Mutating a nanobody against RnfC

The target was RnfC, a subunit of the Rnf electron transport complex from Clostridia, and the sequence used may represent just one of its domains.

Target sequence: MTEMTGVVRKVRLMLSQHIGAPAVPVVREGDLVEKGQMIAEPAQGLSVAIHASVSGRVVEVTEKYVIIYNSSE

The binder was a 120-residue nanobody, numbered here sequentially along its chain rather than by an antibody scheme.

Starting sequence: QVQLQESGGGLVQAGGSLRLSCAASGSIRSIGDMDWDRQAPGKQRELVATIISSGNTIYADSVKGRFTISRDNAKNTVYLQMNSLKPEDTAVYYCNAHIELRRGEPRDYWGQGTQVTVSS

A model of the two together, with the target as the first chain:
């Protein structure tokens, strides 16, 4: 298998990754985020924070997920 | 059950155009982001274009200005208009969609792929 570099990546980060209430986004469409940055905080009750798995631009925020676009620049 | 069916691939000379379609069928409540990916022989699969539920679009740098992704939500169909084709666009093109069913977690679905071959 031959690997290519420079691949554009899109990640969808689900706001609910466990039993419990979905995390509440703290970012908006258009924001730049860094890998590891908190993008959603825990809701009331049983909930966990969500952090960006890649650096990039937030391109969609919904009640269920956040999409980040990471281009190789 | 959800099925994605691609069409529109084929052989075309450099500089030519093709329009790919991908229709989703089944018990669908809503469709989120829809993508076209491609994989050339000996290379890793790469994202070509995406259209998110709001209608905003994202393109790989290698196709910007030449390819246009669009969707028809009434038909649960995504399109890829491919203009000014180059030999390096030769690949199998895959449709992908994030789909919410009436019950259960949303899931990603993929089509079988359609071959696009661009000759000099």
């Amino acid at each position: 298998m031959t690997e290519m570099t420079g691949v554009v990546r899109k990640v969808r980060l689900m706001l609910s990754q466990h039993i419990g209430a979905p995390a509440v986004p703290v970012v908006r469409e258009g924001d730049l985020v860094e890998k590891g940055q908190m993008i959603a905080e825990p809701a009331q009750g049983l909930s966990v924070a969500i952090h960006a798995s890649v650096s990039g631009r937030v391109v969609e925020v919904t009640e269920k997920y956040v999409i980040i676009y990471n281009s190789s620049e | 059950q959800v099925q994605l069916q691609e069409s529109g691939g084929g052989l075309v000379q450099a500089g030519g155009s093709l329009r790919l379609s991908c229709a989703a069928s089944g018990s669908i409540r809503s469709i989120g982001d829809m993508d076209w990916d491609r994989q050339a022989p000996g290379k890793q699969r790469e994202l070509v274009a995406t259209i998110i539920s709001s209608g905003n679009t994202i393109y790989a740098d290698s196709v910007k200005g030449r390819f246009t992704i669009s969707r028809d939500n009434a038909k649960n169909t995504v399109y890829l208009q491919m203009n000014s084709l180059k030999p390096e666009d030769t690949a199998v093109y895959y449709c992908n969609a994030h789909i919410e069913l009436r019950r259960g977690e949303p899931r990603d679905y993929w089509g079988q792929g359609t071959q696009v071959t661009v000759s000099s």

The site lay mostly on the target's strands, where charged K10, R12 and E60 accompanied hydrophobic V59, I67, Y65 and Y69, with K64 in a nearby loop. All structures and binding outcomes here were computed, not measured. Each trial mutated the best design so far, called the baseline.

Trial 1. With D to K at position 33, in CDR1, binding probably deteriorated sharply. The binder's D33 had formed salt bridges with the target's K10 and R12 and packed against I67. The variant could not be placed reliably, plausibly because lysine brought a positive charge to an already positive patch. The baseline stayed.

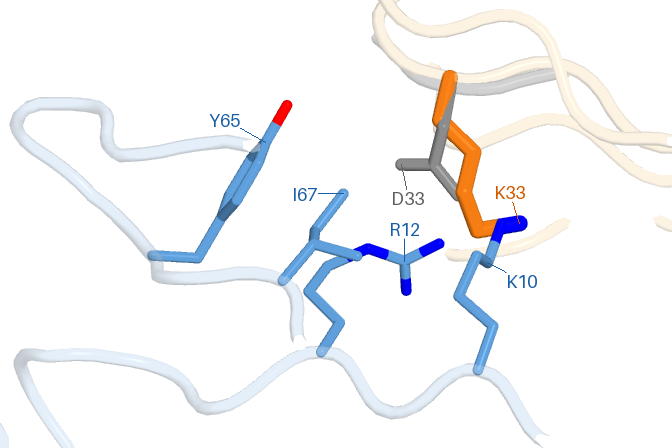
D to K at position 33, laid onto the earlier pose near K10, R12, Y65 and I67, with the old side chain gray, the new one orange and target residues blue. Throughout, dashed lines are the polar contacts of just the one model drawn; some don't hold up in repeat predictions, and the text doesn't count them.

Trial 2. The predicted effect of S to P at position 53, in CDR2, with D to L at position 108, in CDR3, was negative. S53 had hydrogen-bonded to the target's E60, and D108 had paired with its R12. Neither replacement side chain could make those bonds, and no dependable pose emerged. Either could have been responsible, and both were dropped.

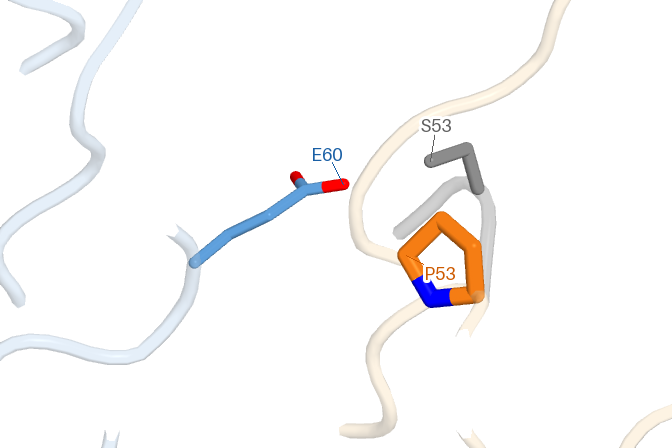
S to P at position 53, beside the target's E60.

Trial 3. Think of I to S at position 52, in CDR2, as a roughly neutral mutation for predicted binding. Serine still rested against the target's E60, as isoleucine had, while the binder's N56 gained hydrogen bonds to E29 and the V59 backbone. A large hydrophobic side chain seemed unnecessary here. The baseline kept I52.

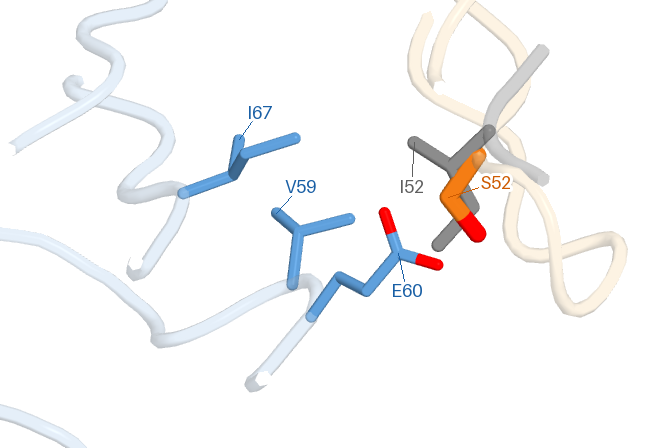
I to S at position 52, with the target's V59, E60 and I67.

Trial 4. Next came G to M at position 32, in CDR1, and relative to the baseline, predicted binding deteriorated. Glycine had only grazed the target's Y65, and methionine left the binder's placement uncertain. So faint an original contact did not explain the result. The mutation was discarded.

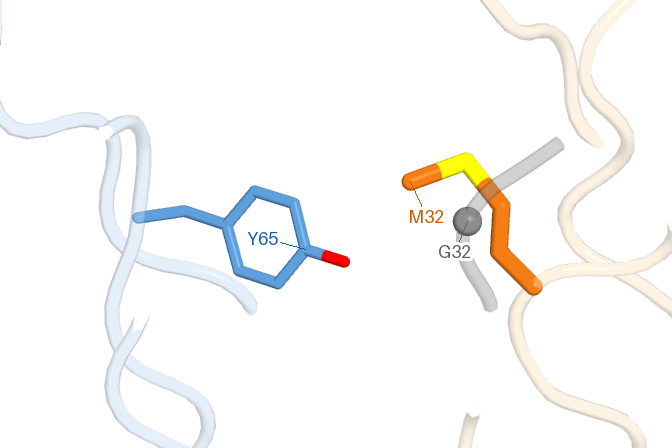
G to M at position 32, near the target's Y65.

Trial 5. With I to K at position 52, binding probably remained about the same. Lysine turned packing against the target's E60 into a salt bridge, but the pose shifted. The binder's D35, L47 and I58 gained contacts with K10, V8 and M4, respectively, while its D33 lost I67, T50 lost K10 and S53 lost its bond to E60. Gains and losses apparently cancelled, and the baseline stood.

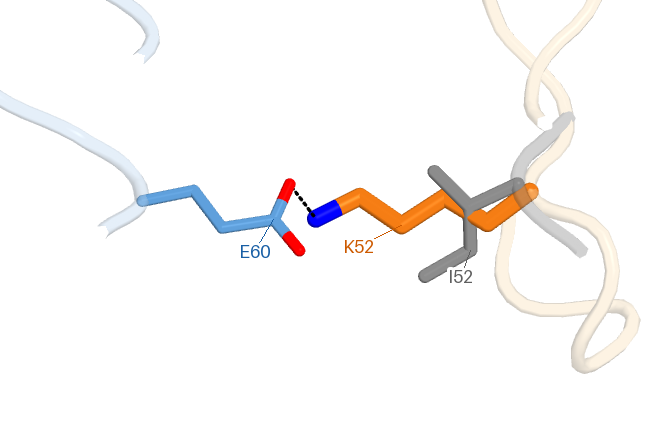
I to K at position 52 beside the target's E60, with the old binder laid onto the new pose.

Trial 6. The computed effect of D to M at position 33 with S to R at position 53 was negative. Methionine removed the charge that had paired with the target's K10 and R12. Arginine might in principle have paired with E60, serine's former partner, but no trustworthy pose was found. Neither mutation was kept.

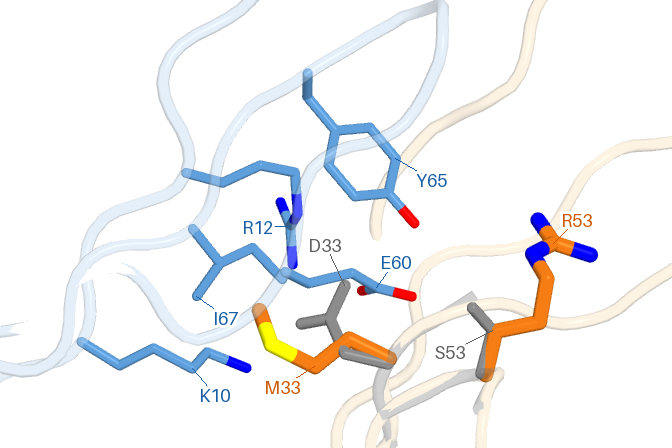
D to M at position 33 and S to R at position 53, laid onto the earlier pose with the target's K10, R12, E60, Y65 and I67.

Trial 7. Think of D to Y at position 33 with T to W at position 50, in CDR2, as a predicted downgrade. Both original residues had touched the target's K10, and with two bulky rings in their place the complex had no clear arrangement. Lost charge, crowding or both could have been the cause. The pair was dropped.

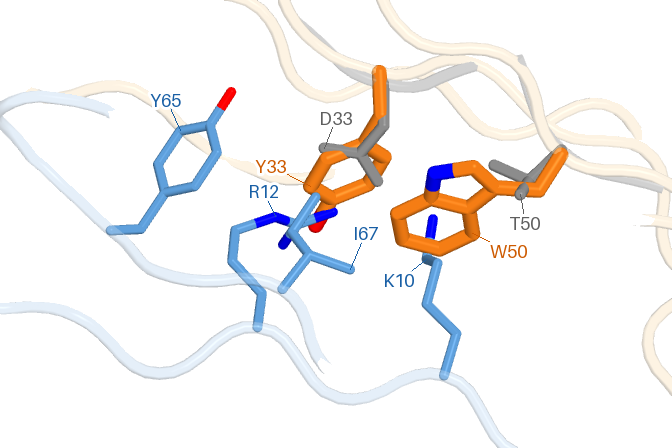
D to Y at position 33 and T to W at position 50, laid onto the earlier pose with the target's K10, R12, Y65 and I67.

Trial 8. For T to F at position 50, predicted binding improved over the baseline. Threonine had packed only against the target's K10, whereas phenylalanine also reached V59, I67 and Y69. The binder's D33, D35 and L47 gained packing against K10 too. The ring likely suited a hydrophobic patch formed by those three residues and the lysine's carbon chain. F50 entered the baseline.

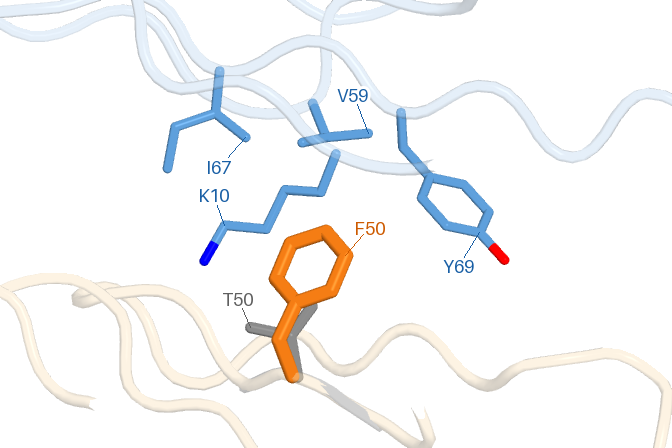
T to F at position 50, among the target's K10, V59, I67 and Y69.

Trial 9. With I to V at position 58, in CDR2, and H to K at position 98, in CDR3, binding probably weakened. The shorter valine kept the target's Y69 but lost V59. Lysine still packed against R12, but replaced histidine's hydrogen bond with a close approach of like charges. Both changes looked unfavorable, though their shares could not be separated, and neither was kept.

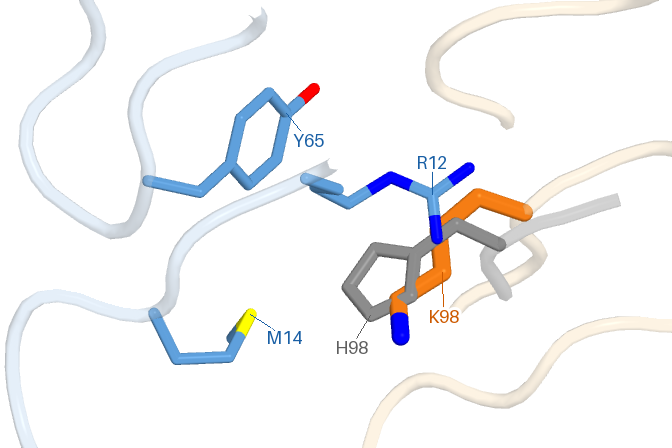
H to K at position 98, with the target's R12, M14 and Y65.

Trial 10. The predicted effect of E to R at position 100, in CDR3, was negative. Glutamate had formed a salt bridge with the target's K64, whereas arginine found no lasting partner. The binder's D33, D35 and L47 also lost their packing against K10, suggesting that the disturbance spread across the interface. E100 stayed.

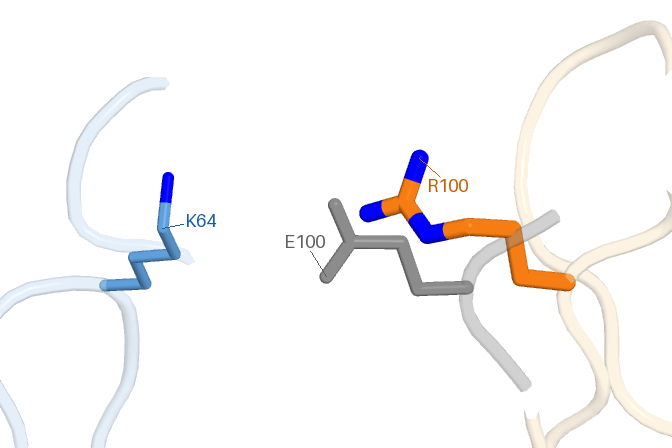
E to R at position 100, near the target's K64.

Trial 11. Think of E to W at position 100 as a downgrade to predicted binding. Tryptophan lay against the target's K64 but could not form a salt bridge, and the same packing around K10 disappeared. Taken with the arginine result, this suggested that the negative charge mattered more than touching K64. The baseline was unchanged.

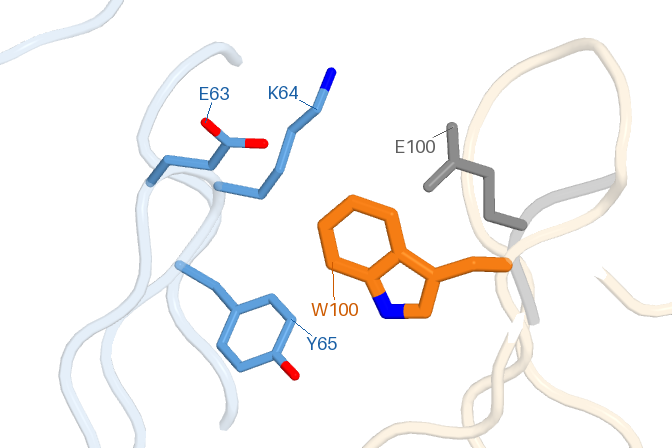
E to W at position 100, with the target's E63, K64 and Y65.

Trial 12. Next came Y to L at position 59, in CDR2, with H to E at position 98, and predicted binding fell far below the baseline. The binder's Y59 had made a backbone hydrogen bond to the target's Y69, and H98 had bonded to and packed against R12. The variant gave no convincing pose, although glutamate might have seemed a natural partner for arginine. The contacts did not reveal which mutation was responsible, and both were dropped.

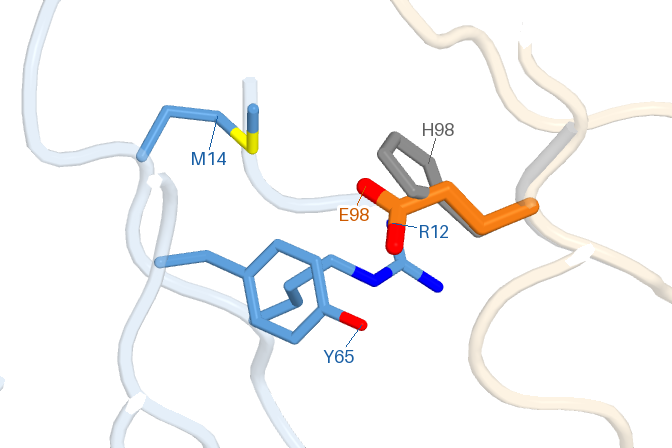
H to E at position 98, laid onto the earlier pose with the target's R12, M14 and Y65.

Trial 13. With G to Y at position 32 and S to G at position 54, in CDR2, binding probably improved. Tyrosine packed against the target's K64 and Y65, perhaps because its flat ring fitted where flexible methionine had not. G54 made a backbone hydrogen bond to E60, which serine had scarcely reached. The binder's S53 added bonds to E60 and Y65, and I52 now touched V59. Both mutations joined the baseline, with the credit undivided.

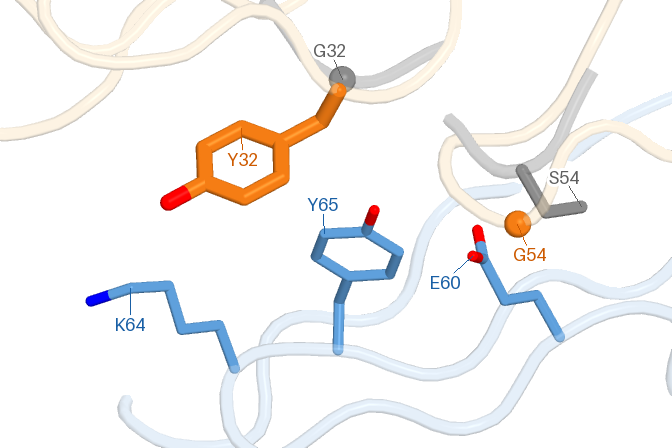
G to Y at position 32 and S to G at position 54, with the target's E60, K64 and Y65.

Trial 14. The computed effect of Y to G at position 32 with F to T at position 50 was strongly negative. Glycine gave up the target's K64 and only brushed Y65. Threonine touched and hydrogen-bonded to K10 but lost V59, I67 and Y69. The binder's D33 and D35 also lost packing against K10, and L47 against Y69. One new hydrogen bond apparently could not replace two rings, and both rings stayed.

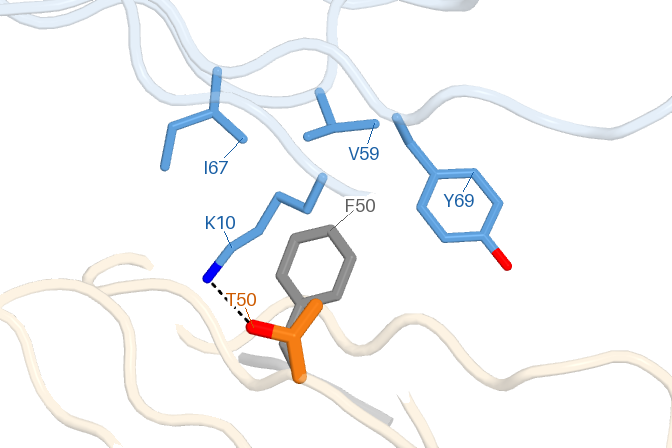
F to T at position 50, with the target's K10, V59, I67 and Y69.

Trial 15. Think of D to T at position 108 as about neutral for predicted binding. The salt bridge to the target's R12 became a hydrogen bond, suggesting that a polar partner was enough at this position. The baseline retained D108.

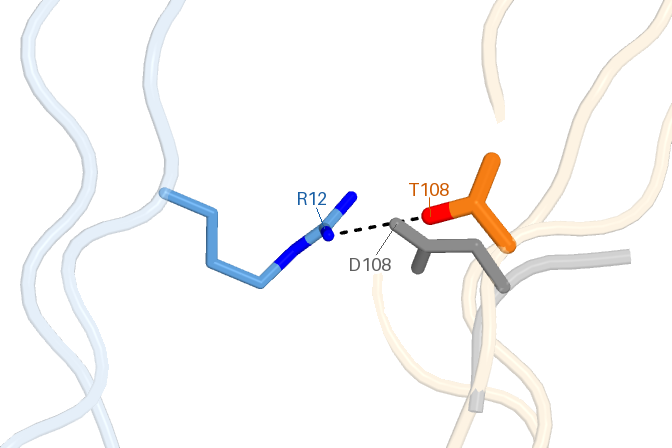
D to T at position 108, beside the target's R12.

Trial 16. For G to S at position 54 with Y to M at position 59, predicted binding stayed close to the baseline. The backbone bonds to the target's E60 and Y69 faded to marginal contacts, and the binder's I52 lost V59 while S53 lost Y65. Its Q44 gained packing against T5, and D61 approached the like-charged E73. These changes did not readily explain the even result. Neither mutation was adopted.

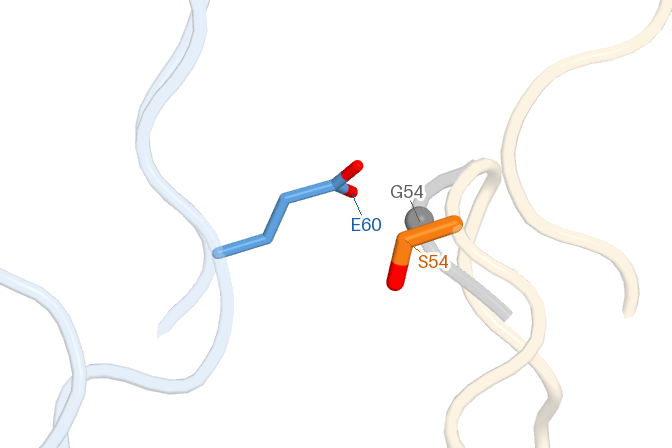
G to S at position 54, near the target's E60.

Trial 17. With I to V at position 52 and Y to G at position 59, binding probably improved. Valine preserved the packing against the target's V59 and E60, while glycine lost the backbone bond to Y69. The binder's N56 gained a hydrogen bond to the V59 backbone. Smaller residues may have let CDR2 settle differently, although that bond had also appeared in trial 3 without benefit. Both mutations entered the baseline together.

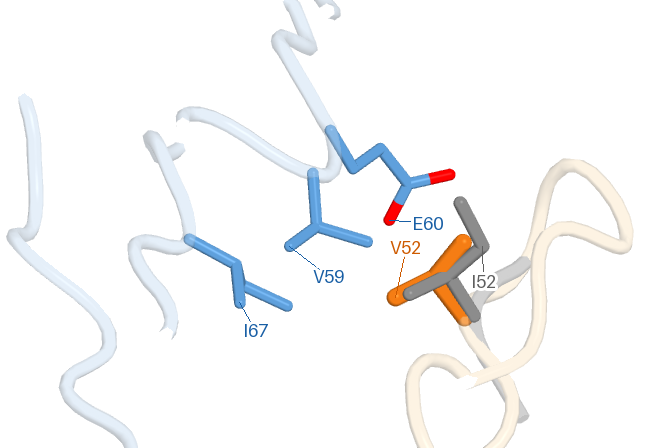
I to V at position 52, with the target's V59, E60 and I67.

Trial 18. The predicted effect of D to M at position 33, by itself, was negative. Methionine still packed against the target's K10 and I67 but lost the salt bridges to K10 and R12, and the pose shifted. The binder's Y32 and E100 picked up R12, and V52 reached I67. However, F50 lost I67, S53 its backbone bond to E60, and H98 its bond to R12. Packing apparently could not substitute for the charge, so D33 stayed.

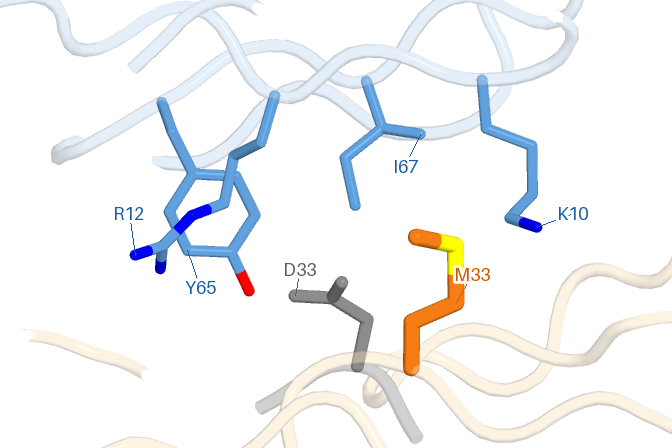
D to M at position 33, with the target's K10, R12, Y65 and I67.

The best design came from trial 17 and carried Y32, F50, V52, G54 and G59. It was predicted to bind far better than the starting nanobody, with a confidently modelled interface.

Final sequence: QVQLQESGGGLVQAGGSLRLSCAASGSIRSIYDMDWDRQAPGKQRELVAFIVSGGNTIGADSVKGRFTISRDNAKNTVYLQMNSLKPEDTAVYYCNAHIELRRGEPRDYWGQGTQVTVSS

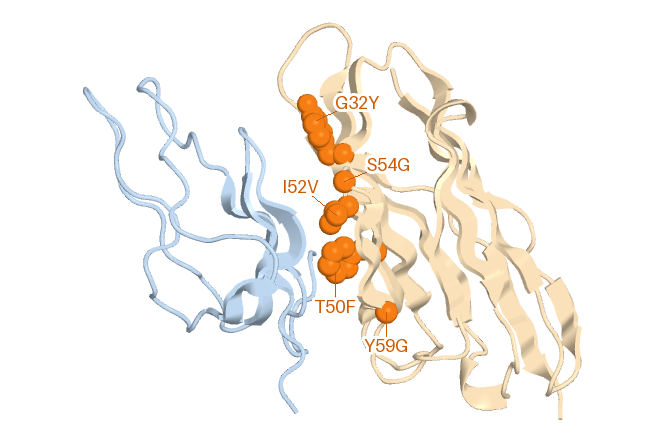
The whole final complex, with the target pale blue, the binder pale orange and side chains that differ from the start as orange spheres.

Against this target, the predictions favored acidic and polar partners for K10 and R12, alongside aromatic packing. The binder's D33 paired with both basic residues, supported by D35 at K10 and by H98 and D108 at R12. Threonine also served at position 108. F50, the only gain traced to a single mutation, covered the target's K10, V59, I67 and Y69, with the binder's I58 touching the same patch. Y32 covered the target's K64 and Y65.

In CDR2, the predictions favored hydrogen bonds from S53 and G54 to the target's E60, and from N56 to the V59 backbone. Position 52 accepted varied side chains, and tyrosine was dispensable at position 59.

The predictions argued against removing the charge at position 33, placing methionine at 32, or removing both rings at 32 and 50. Arginine and tryptophan at position 100 were also disfavored, although E100's salt bridge was not among the final contacts. Replacing S53 or H98 looked risky, but those positions were only ever mutated alongside others.